# Mutating a minibinder against ribonuclease HII

The target is ribonuclease HII from Clostridia.

Target sequence: MVKLNIVNMNQFLNIVNNSAGTVRLLYPDGRKEPLNHQYTLQRSLRLRHLEAKRSLRLTLEIPNPKDYMNIVLFSIGDC

Starting minibinder: SVAAMIAKVKDKGLKKRLKKALKLTQQGKVNDAIDVLEDIGKKYPDSPEWIAIRKPMVRYVYAVDMANHQ

In silico complex, binder last:
Amino acid sequence: MVKLNIVNMNQFLNIVNNSAGTVRLLYPDGRKEPLNHQYTLQRSLRLRHLEAKRSLRLTLEIPNPKDYMNIVLFSIGDC
Amino acid sequence: SVAAMIAKVKDKGLKKRLKKALKLTQQGKVNDAIDVLEDIGKKYPDSPEWIAIRKPMVRYVYAVDMANHQ
Repeated sequence: MVKLNIVNMNQFLNIVNNSAGTVRLLYPDGRKEPLNHQYTLQRSLRLRHLEAKRSLRLTLEIPNPKDYMNIVLFSIGDC
Repeated sequence: SVAAMIAKVKDKGLKKRLKKALKLTQQGKVNDAIDVLEDIGKKYPDSPEWIAIRKPMVRYVYAVDMANHQ
């Protein structure tokens, strides 16, 4: 499980949608939901991101190593 | 190695922060290490030394994260 502070939500979601594996969002209650191409969920994340004033902390499951590298490198360079 | 790359970093503030991220990663504290790396990215976004080392750093974080996950 990796926790990332997302600043550019639109670009983050584009990266997730182009990922080779399934990226899952982890909720505080322990539920995991696929995020790739889940457009209703992605719309709600964009709204939450605006409410959080451009920084939203997400807990993610990223089993594919190439996707992990791409997403984490994006997050630490997304300042 | 990542430790060897950090030893060659000339910027003292960056070097100190990279050593902290390395130590946290070695301790298995992956999310704390990522928080430090995110802070480095905010403070040194255009630093050539940061740009050169961030991929090796994240590769090491990934390797430790996978070992912790079993």

The structures described here are predictions, and every change in binding is computed from them rather than measured.

1. K42L/Y62V/H69M gives a large predicted loss against the starting design, which remains the running best. The binder's Tyr62 lies against Pro65 and Tyr68 of the target; valine keeps Tyr68 but trades Pro65 for Met69. Binder Leu42 loses the lysine's contact with target Cys79, and binder position 69 makes no steady contact as either histidine or methionine. Removing a broad aromatic face from a proline and a tyrosine is a plausible cost, although the other mutations may contribute.

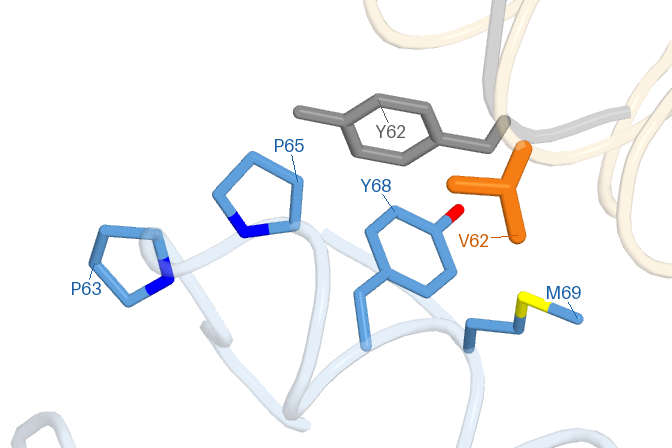
Y62V near target Pro65, Tyr68 and Met69, with the old side chain in gray, the new one in orange and the target's residues in blue. Here and below, any dashes link polar atoms that lie close in one sampled model; the text counts only contacts that most of the models share.

2. E38A/V58Q/Y62W ranks far lower than the running best. Alanine at binder position 38 still touches target Ile76 but gives up the glutamate's hydrogen bonds to target Asn5 and Ser75, while binder Trp62 keeps the tyrosine's partners. The binder's Val58 sits among target Met69, Val72 and Leu73, and glutamine meets the same residues plus Ile76. Placing a polar amide on so hydrophobic a patch may be costly, but this trial does not isolate it.

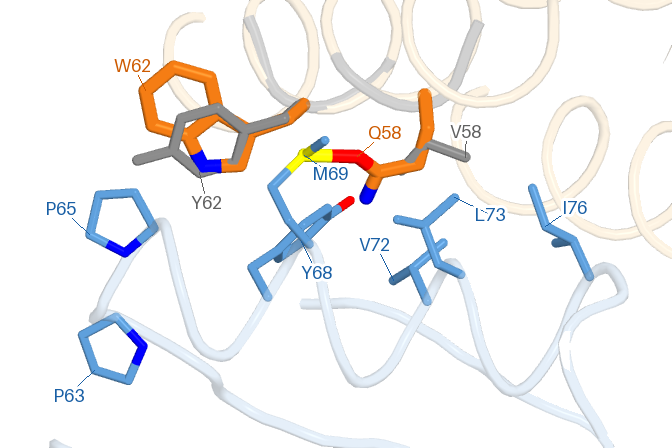
V58Q and Y62W, with target Pro65, Tyr68, Met69, Val72, Leu73 and Ile76.

3. The E38Y/V58S/D65E variant is a much poorer predicted binder. Binder Tyr38 leans on target Asn5 without the glutamate's hydrogen bonds or its contact with Ile76. Binder Ser58, small and polar, no longer reaches target Val72. The binder's Glu65 preserves the aspartate's hydrogen bond to target Tyr68 and adds one to the backbone of Met1, so the lost contacts point toward binder positions 38 and 58.

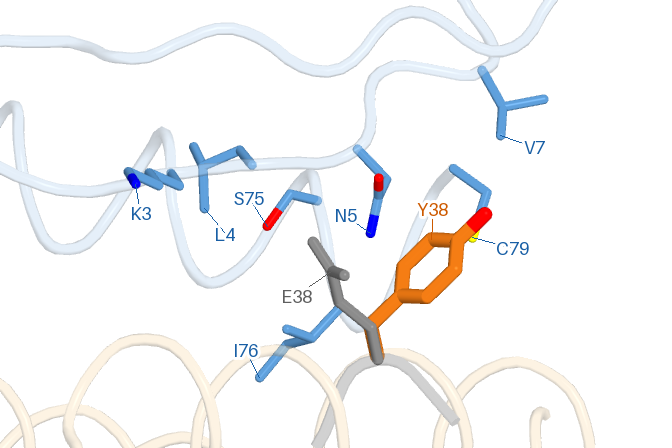
E38Y among target Asn5, Ser75, Ile76 and their neighbours.

4. Y62F leaves the ranking about where it was and is not carried forward. Phenylalanine covers target Pro65 and Tyr68 as tyrosine does, and a new salt bridge between binder Arg54 and target Asp78 brings no evident benefit. Because the mutation removes only a hydroxyl, it suggests that whatever binder position 62 contributes comes mainly from its ring.

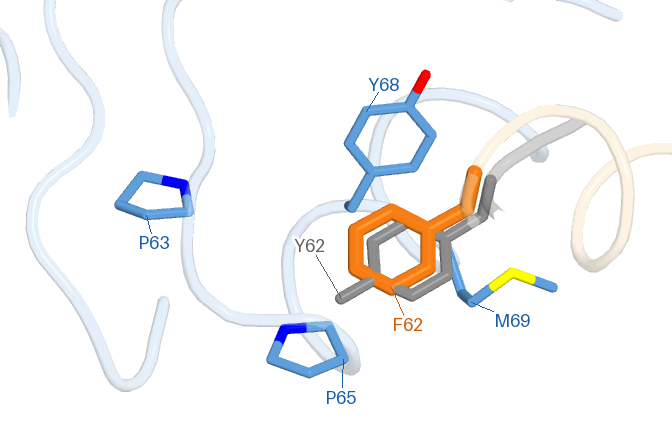
Y62F beside target Pro63, Pro65, Tyr68 and Met69.

5. With I34L/R59Y/H69D, predicted binding is essentially unchanged. Binder Leu34 takes over the isoleucine's contact with target Val2, and binder Tyr59 rests on target Met69 as the arginine does. The binder's Asp69 only grazes target Met1. Elsewhere, binder Glu38 loses its hydrogen bonds to the target's Asn5 backbone and Ser75, along with its contact with Ile76. Unless effects cancel, those glutamate contacts seem to be worth little.

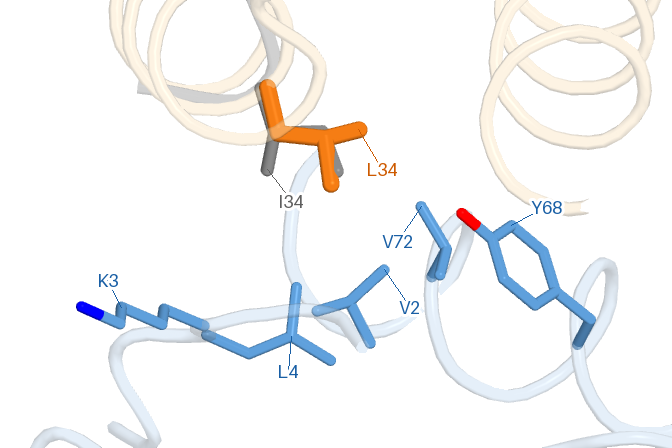
I34L with target Val2, Leu4, Tyr68 and Val72.

6. D35E ranks about level with the running best. The binder's Asp35 forms a salt bridge with Arg57 on a target strand, whereas the longer glutamate hardly meets that arginine. Binder Glu38 picks up a salt bridge to it instead. One carboxylate may simply be standing in for another, which would explain why so little changes.

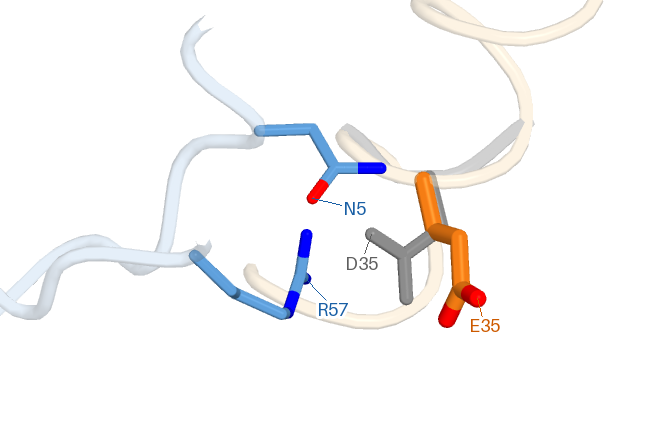
D35E next to target Asn5 and Arg57.

7. E38L brings neither a predicted gain nor a loss. Leucine keeps the contact with target Ile76 but cannot make the glutamate's hydrogen bonds to Asn5 and Ser75. New hydrogen bonds appear from binder Tyr62 and Asp65 to the target backbone at Pro63 and Met1, respectively. These may compensate, or the glutamate's bonds may only just repay the cost of taking a carboxylate out of water.

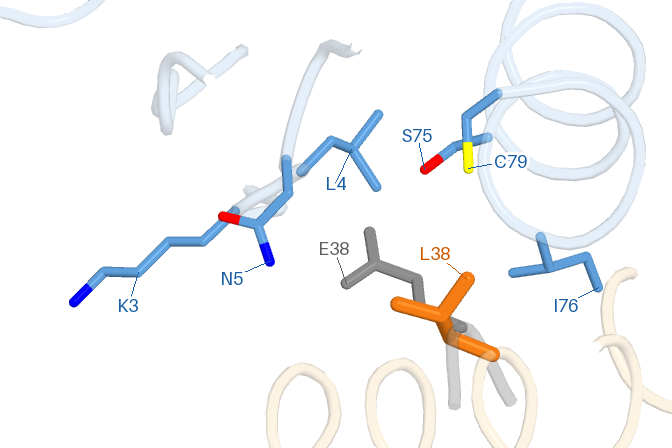
E38L and the surrounding target residues, including Asn5, Ser75 and Ile76.

8. D35N/E38A/K42H also ranks about the same, so the starting design is still the running best. Binder Asn35 loses the salt bridge to target Arg57, binder Ala38 retains only target Ile76, and binder His42 replaces lysine against target Cys79. Neither of these acidic side chains appears essential. Since E38A is tolerated here, the large predicted loss in trial 2 more likely comes from V58Q, Y62W or both.

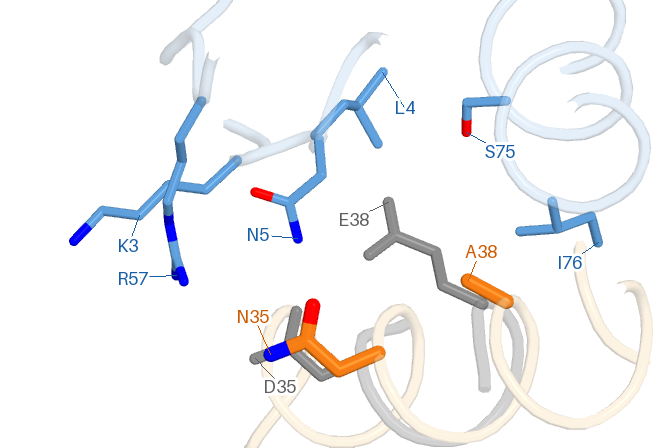
E38A and D35N, with target Asn5, Arg57, Ser75 and Ile76.

9. A large predicted loss follows N31A/L37A/G41L. Binder Ala31 stays against target Lys3 but lacks the asparagine's hydrogen bond to its backbone. Binder Ala37 still meets target Ile76, with less hydrophobic surface than leucine offers. Leucine at binder position 41 presses against target Ile76 and Gly77, where glycine makes almost no contact, and binder Glu38 loses touch with that isoleucine. The missing hydrogen bond, thinner packing and crowding are all possible causes.

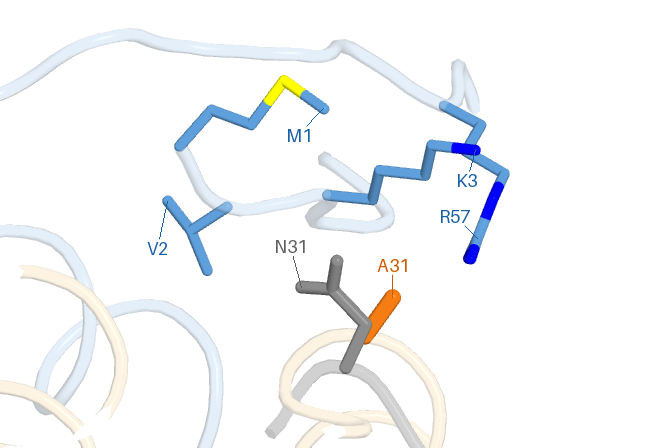
N31A near target Met1, Val2, Lys3 and Arg57.

10. N31Y/E38Q/Y62V makes a much poorer predicted binder. Binder Tyr31 spreads over target Met1, Val2 and Lys3 but forfeits the backbone hydrogen bond, while binder Gln38 bonds to the target backbone at Asn5 and Ser75. Binder Val62 holds target Tyr68 and lets go of Pro65. Both Y62V and the removal of binder Asn31 have appeared in earlier large losses, which makes each a suspect without separating their effects.

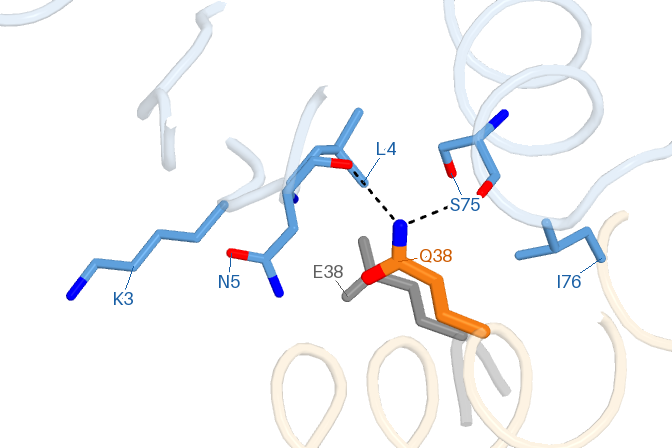
E38Q with target Leu4, Asn5, Ser75 and Ile76.

11. D35N/V58S/R59Q ranks far lower. The binder cannot be placed on the target with confidence, so there are no new contacts to interpret. In the running best, binder Asp35 pairs with target Arg57, and binder Val58 and Arg59 both lie against target Met69. D35N is tolerated in trial 8, whereas every variant so far with a polar residue at binder position 58 fares badly. V58S is therefore the likeliest cause, though R59Q cannot be excluded.

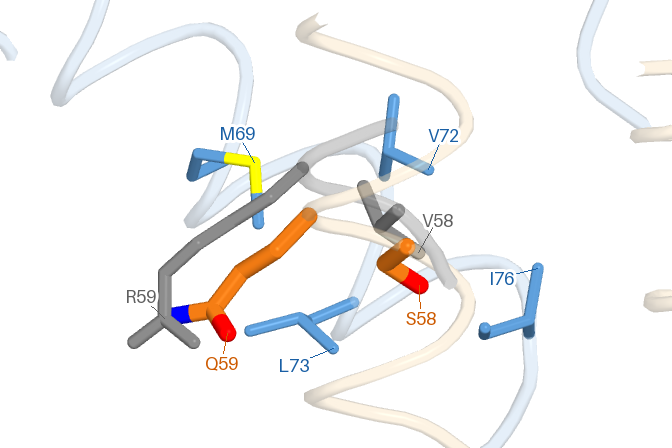
V58S and R59Q, shown with target Met69, Val72, Leu73 and Ile76.

12. E38R gives a predicted gain and becomes the running best. Arginine keeps the contacts with target Asn5 and Ile76 and hydrogen-bonds to the backbone of both Asn5 and Ser75; binder Asn31 also gains contact with target Val2. Unlike a carboxylate, a guanidinium group can donate to backbone carbonyls, and its positive charge may suit the end of the target helix, near Asp78. That would explain why arginine helps where merely replacing the acid with leucine does not.

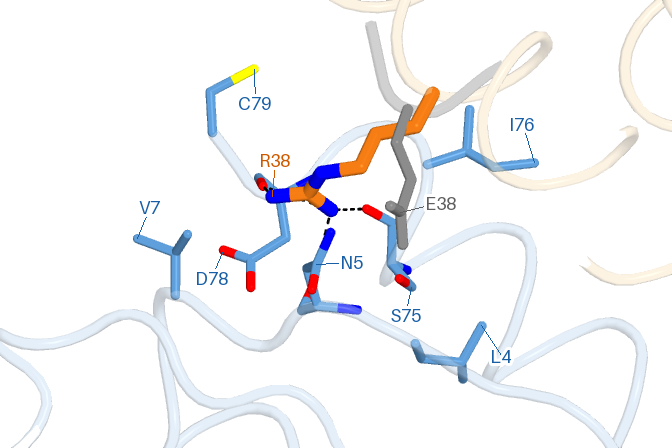
E38R among target Asn5, Ser75, Ile76 and Asp78.

13. Added to the E38R design, N31A/I34F/K55L produces a large predicted loss. Binder Ala31 loses target Val2 and the hydrogen bond to the Lys3 backbone. Binder Phe34 adds target Leu4 to the isoleucine's partners, Val2 and Val72, and binder Leu55 stays on target Leu73. Further along, binder Asp65 loses its packing against target Tyr68. Another poor result without Asn31 in the binder suggests that its hydrogen bond matters, although the phenylalanine could also be too bulky.

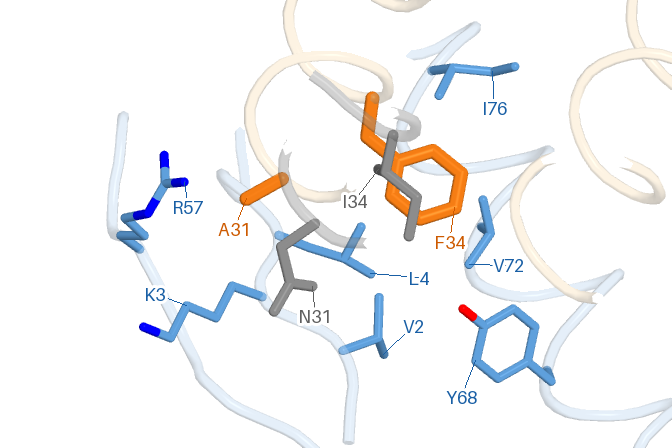
I34F and N31A beside target Val2, Lys3, Leu4 and Val72.

14. K55E/M57L/V61I ranks higher, and these mutations join E38R in the running best. Binder Glu55 lies along target Met69 as well as Leu73, where lysine meets only the latter. Binder position 57 has no steady target contact before or after, and position 61 still just brushes target Tyr68. Elsewhere, binder Ile34 gains target Leu4 and binder Asp65 gains target Met1. The helices may be seating more snugly, but no single mutation can take the credit.

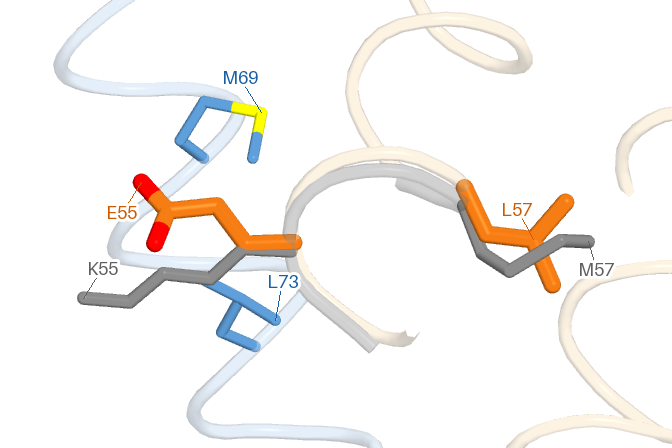
K55E and M57L, with target Met69 and Leu73.

15. The V30I/R54I/I61Y variant is a poorer predicted binder and is dropped. Binder Ile54 keeps the arginine's contact with target Leu73 and adds Ile76, while binder Ile30 and Tyr61 only skim target Tyr68. Meanwhile, the binder's Ile34 comes away from target Val2 and Val72. The larger side chains at binder positions 30 and 61 may disturb that packing while offering little of their own.

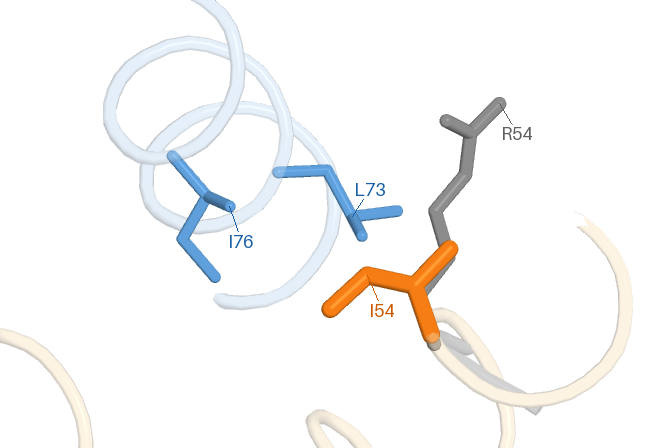
R54I next to target Leu73 and Ile76.

16. R38E, which restores the original glutamate, ranks lower, so arginine stays. Glutamate hydrogen-bonds to target Asn5 but lacks the arginine's bonds to the target backbone at Ser75 and, in this background, Asp78. Binder Ile34 also loses target Leu4 and Val72, and binder Asp65 no longer lies against target Met1. This reversal agrees with trial 12 and shows that arginine's predicted advantage persists after the mutations of trial 14.

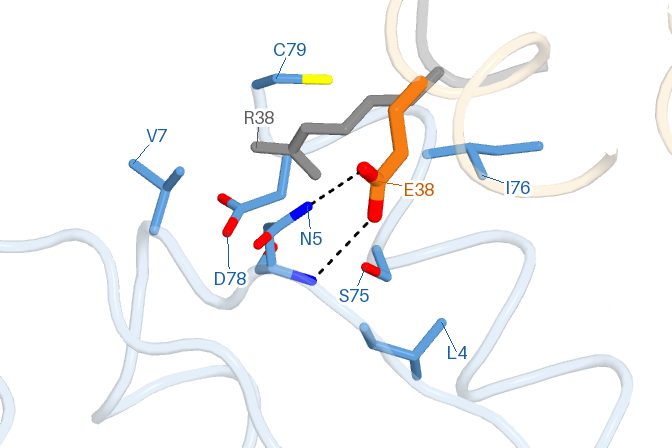
R38E with target Asn5, Ser75, Ile76 and Asp78.

17. V58Y causes a large predicted loss. The modelled complex has no reliable arrangement, so the tyrosine's contacts are unknown. Valine nestles among Met69, Val72 and Leu73 on the target helix, and a large ring probably cannot fit there without forcing the surfaces apart. As a lone mutation, it shows directly that the prediction is sensitive to binder position 58, as the glutamine and serine variants suggest.

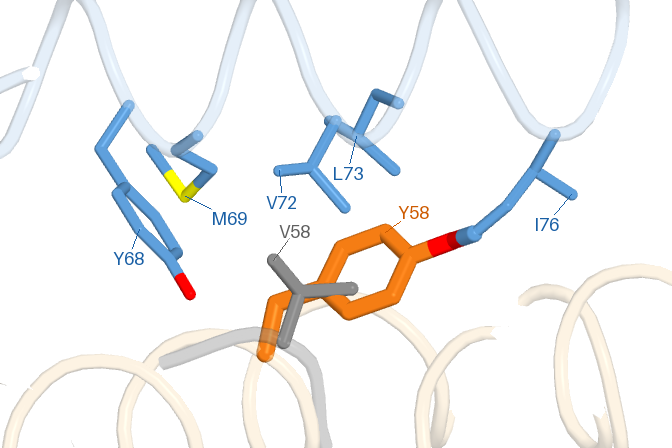
V58Y, shown with target Met69, Val72, Leu73 and their neighbours.

18. R59F makes no appreciable difference to the ranking and is not kept. Phenylalanine rests against target Met69 just as arginine does. Together with the tyrosine of trial 5, this suggests that binder position 59 can offer the methionine either an aromatic ring or a long side chain, and that its positive charge is dispensable.

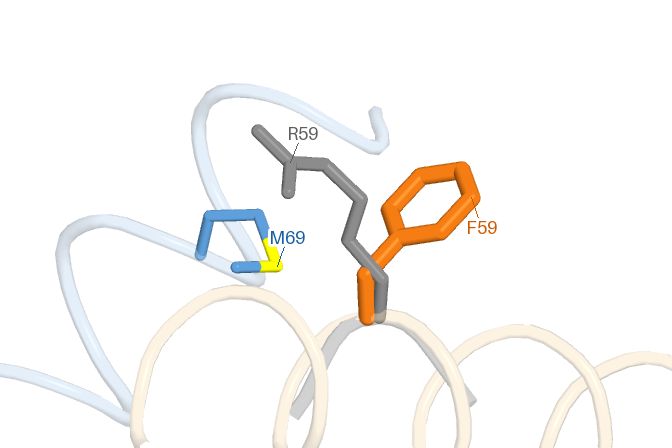
R59F beside target Met69.

The best design overall comes from trial 14 and carries E38R/K55E/M57L/V61I. It ranks far higher than the starting design, and its interface is predicted with confidence.

Final sequence: SVAAMIAKVKDKGLKKRLKKALKLTQQGKVNDAIDVLRDIGKKYPDSPEWIAIREPLVRYIYAVDMANHQ

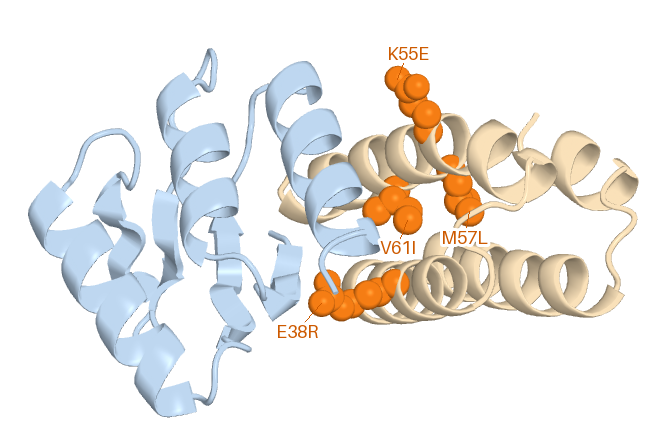
The whole final complex, with the target in pale blue, the binder in pale orange and the side chains that differ from the start as orange spheres.

For this target, the predictions favor a binder whose third and fourth helices cover the hydrophobic surface formed by target Met69, Val72, Leu73 and Ile76, with hydrogen bonds to the target backbone around it. The firmest preferences are a compact hydrophobic valine at binder position 58 and an arginine at 38 that reaches the backbone of target Asn5, Ser75 and Asp78. Tyrosine and phenylalanine serve about equally at binder position 62, against target Pro65 and Tyr68. Less directly, the combined mutations favor keeping binder Asn31 on the backbone of target Lys3, an aliphatic residue at binder position 34 against target Val2, and the binder's Leu37 and Gly41 beside target Ile76. Binder Glu55, Leu57 and Ile61 are supported only as a set, while positions 35 and 59 allow some variation.

The clearest thing to avoid in the binder is a bulky tyrosine at 58, and polar residues there also look unfavorable. Valine at 62 and any replacement of Asn31 tried here accompany large predicted losses, though always alongside other mutations.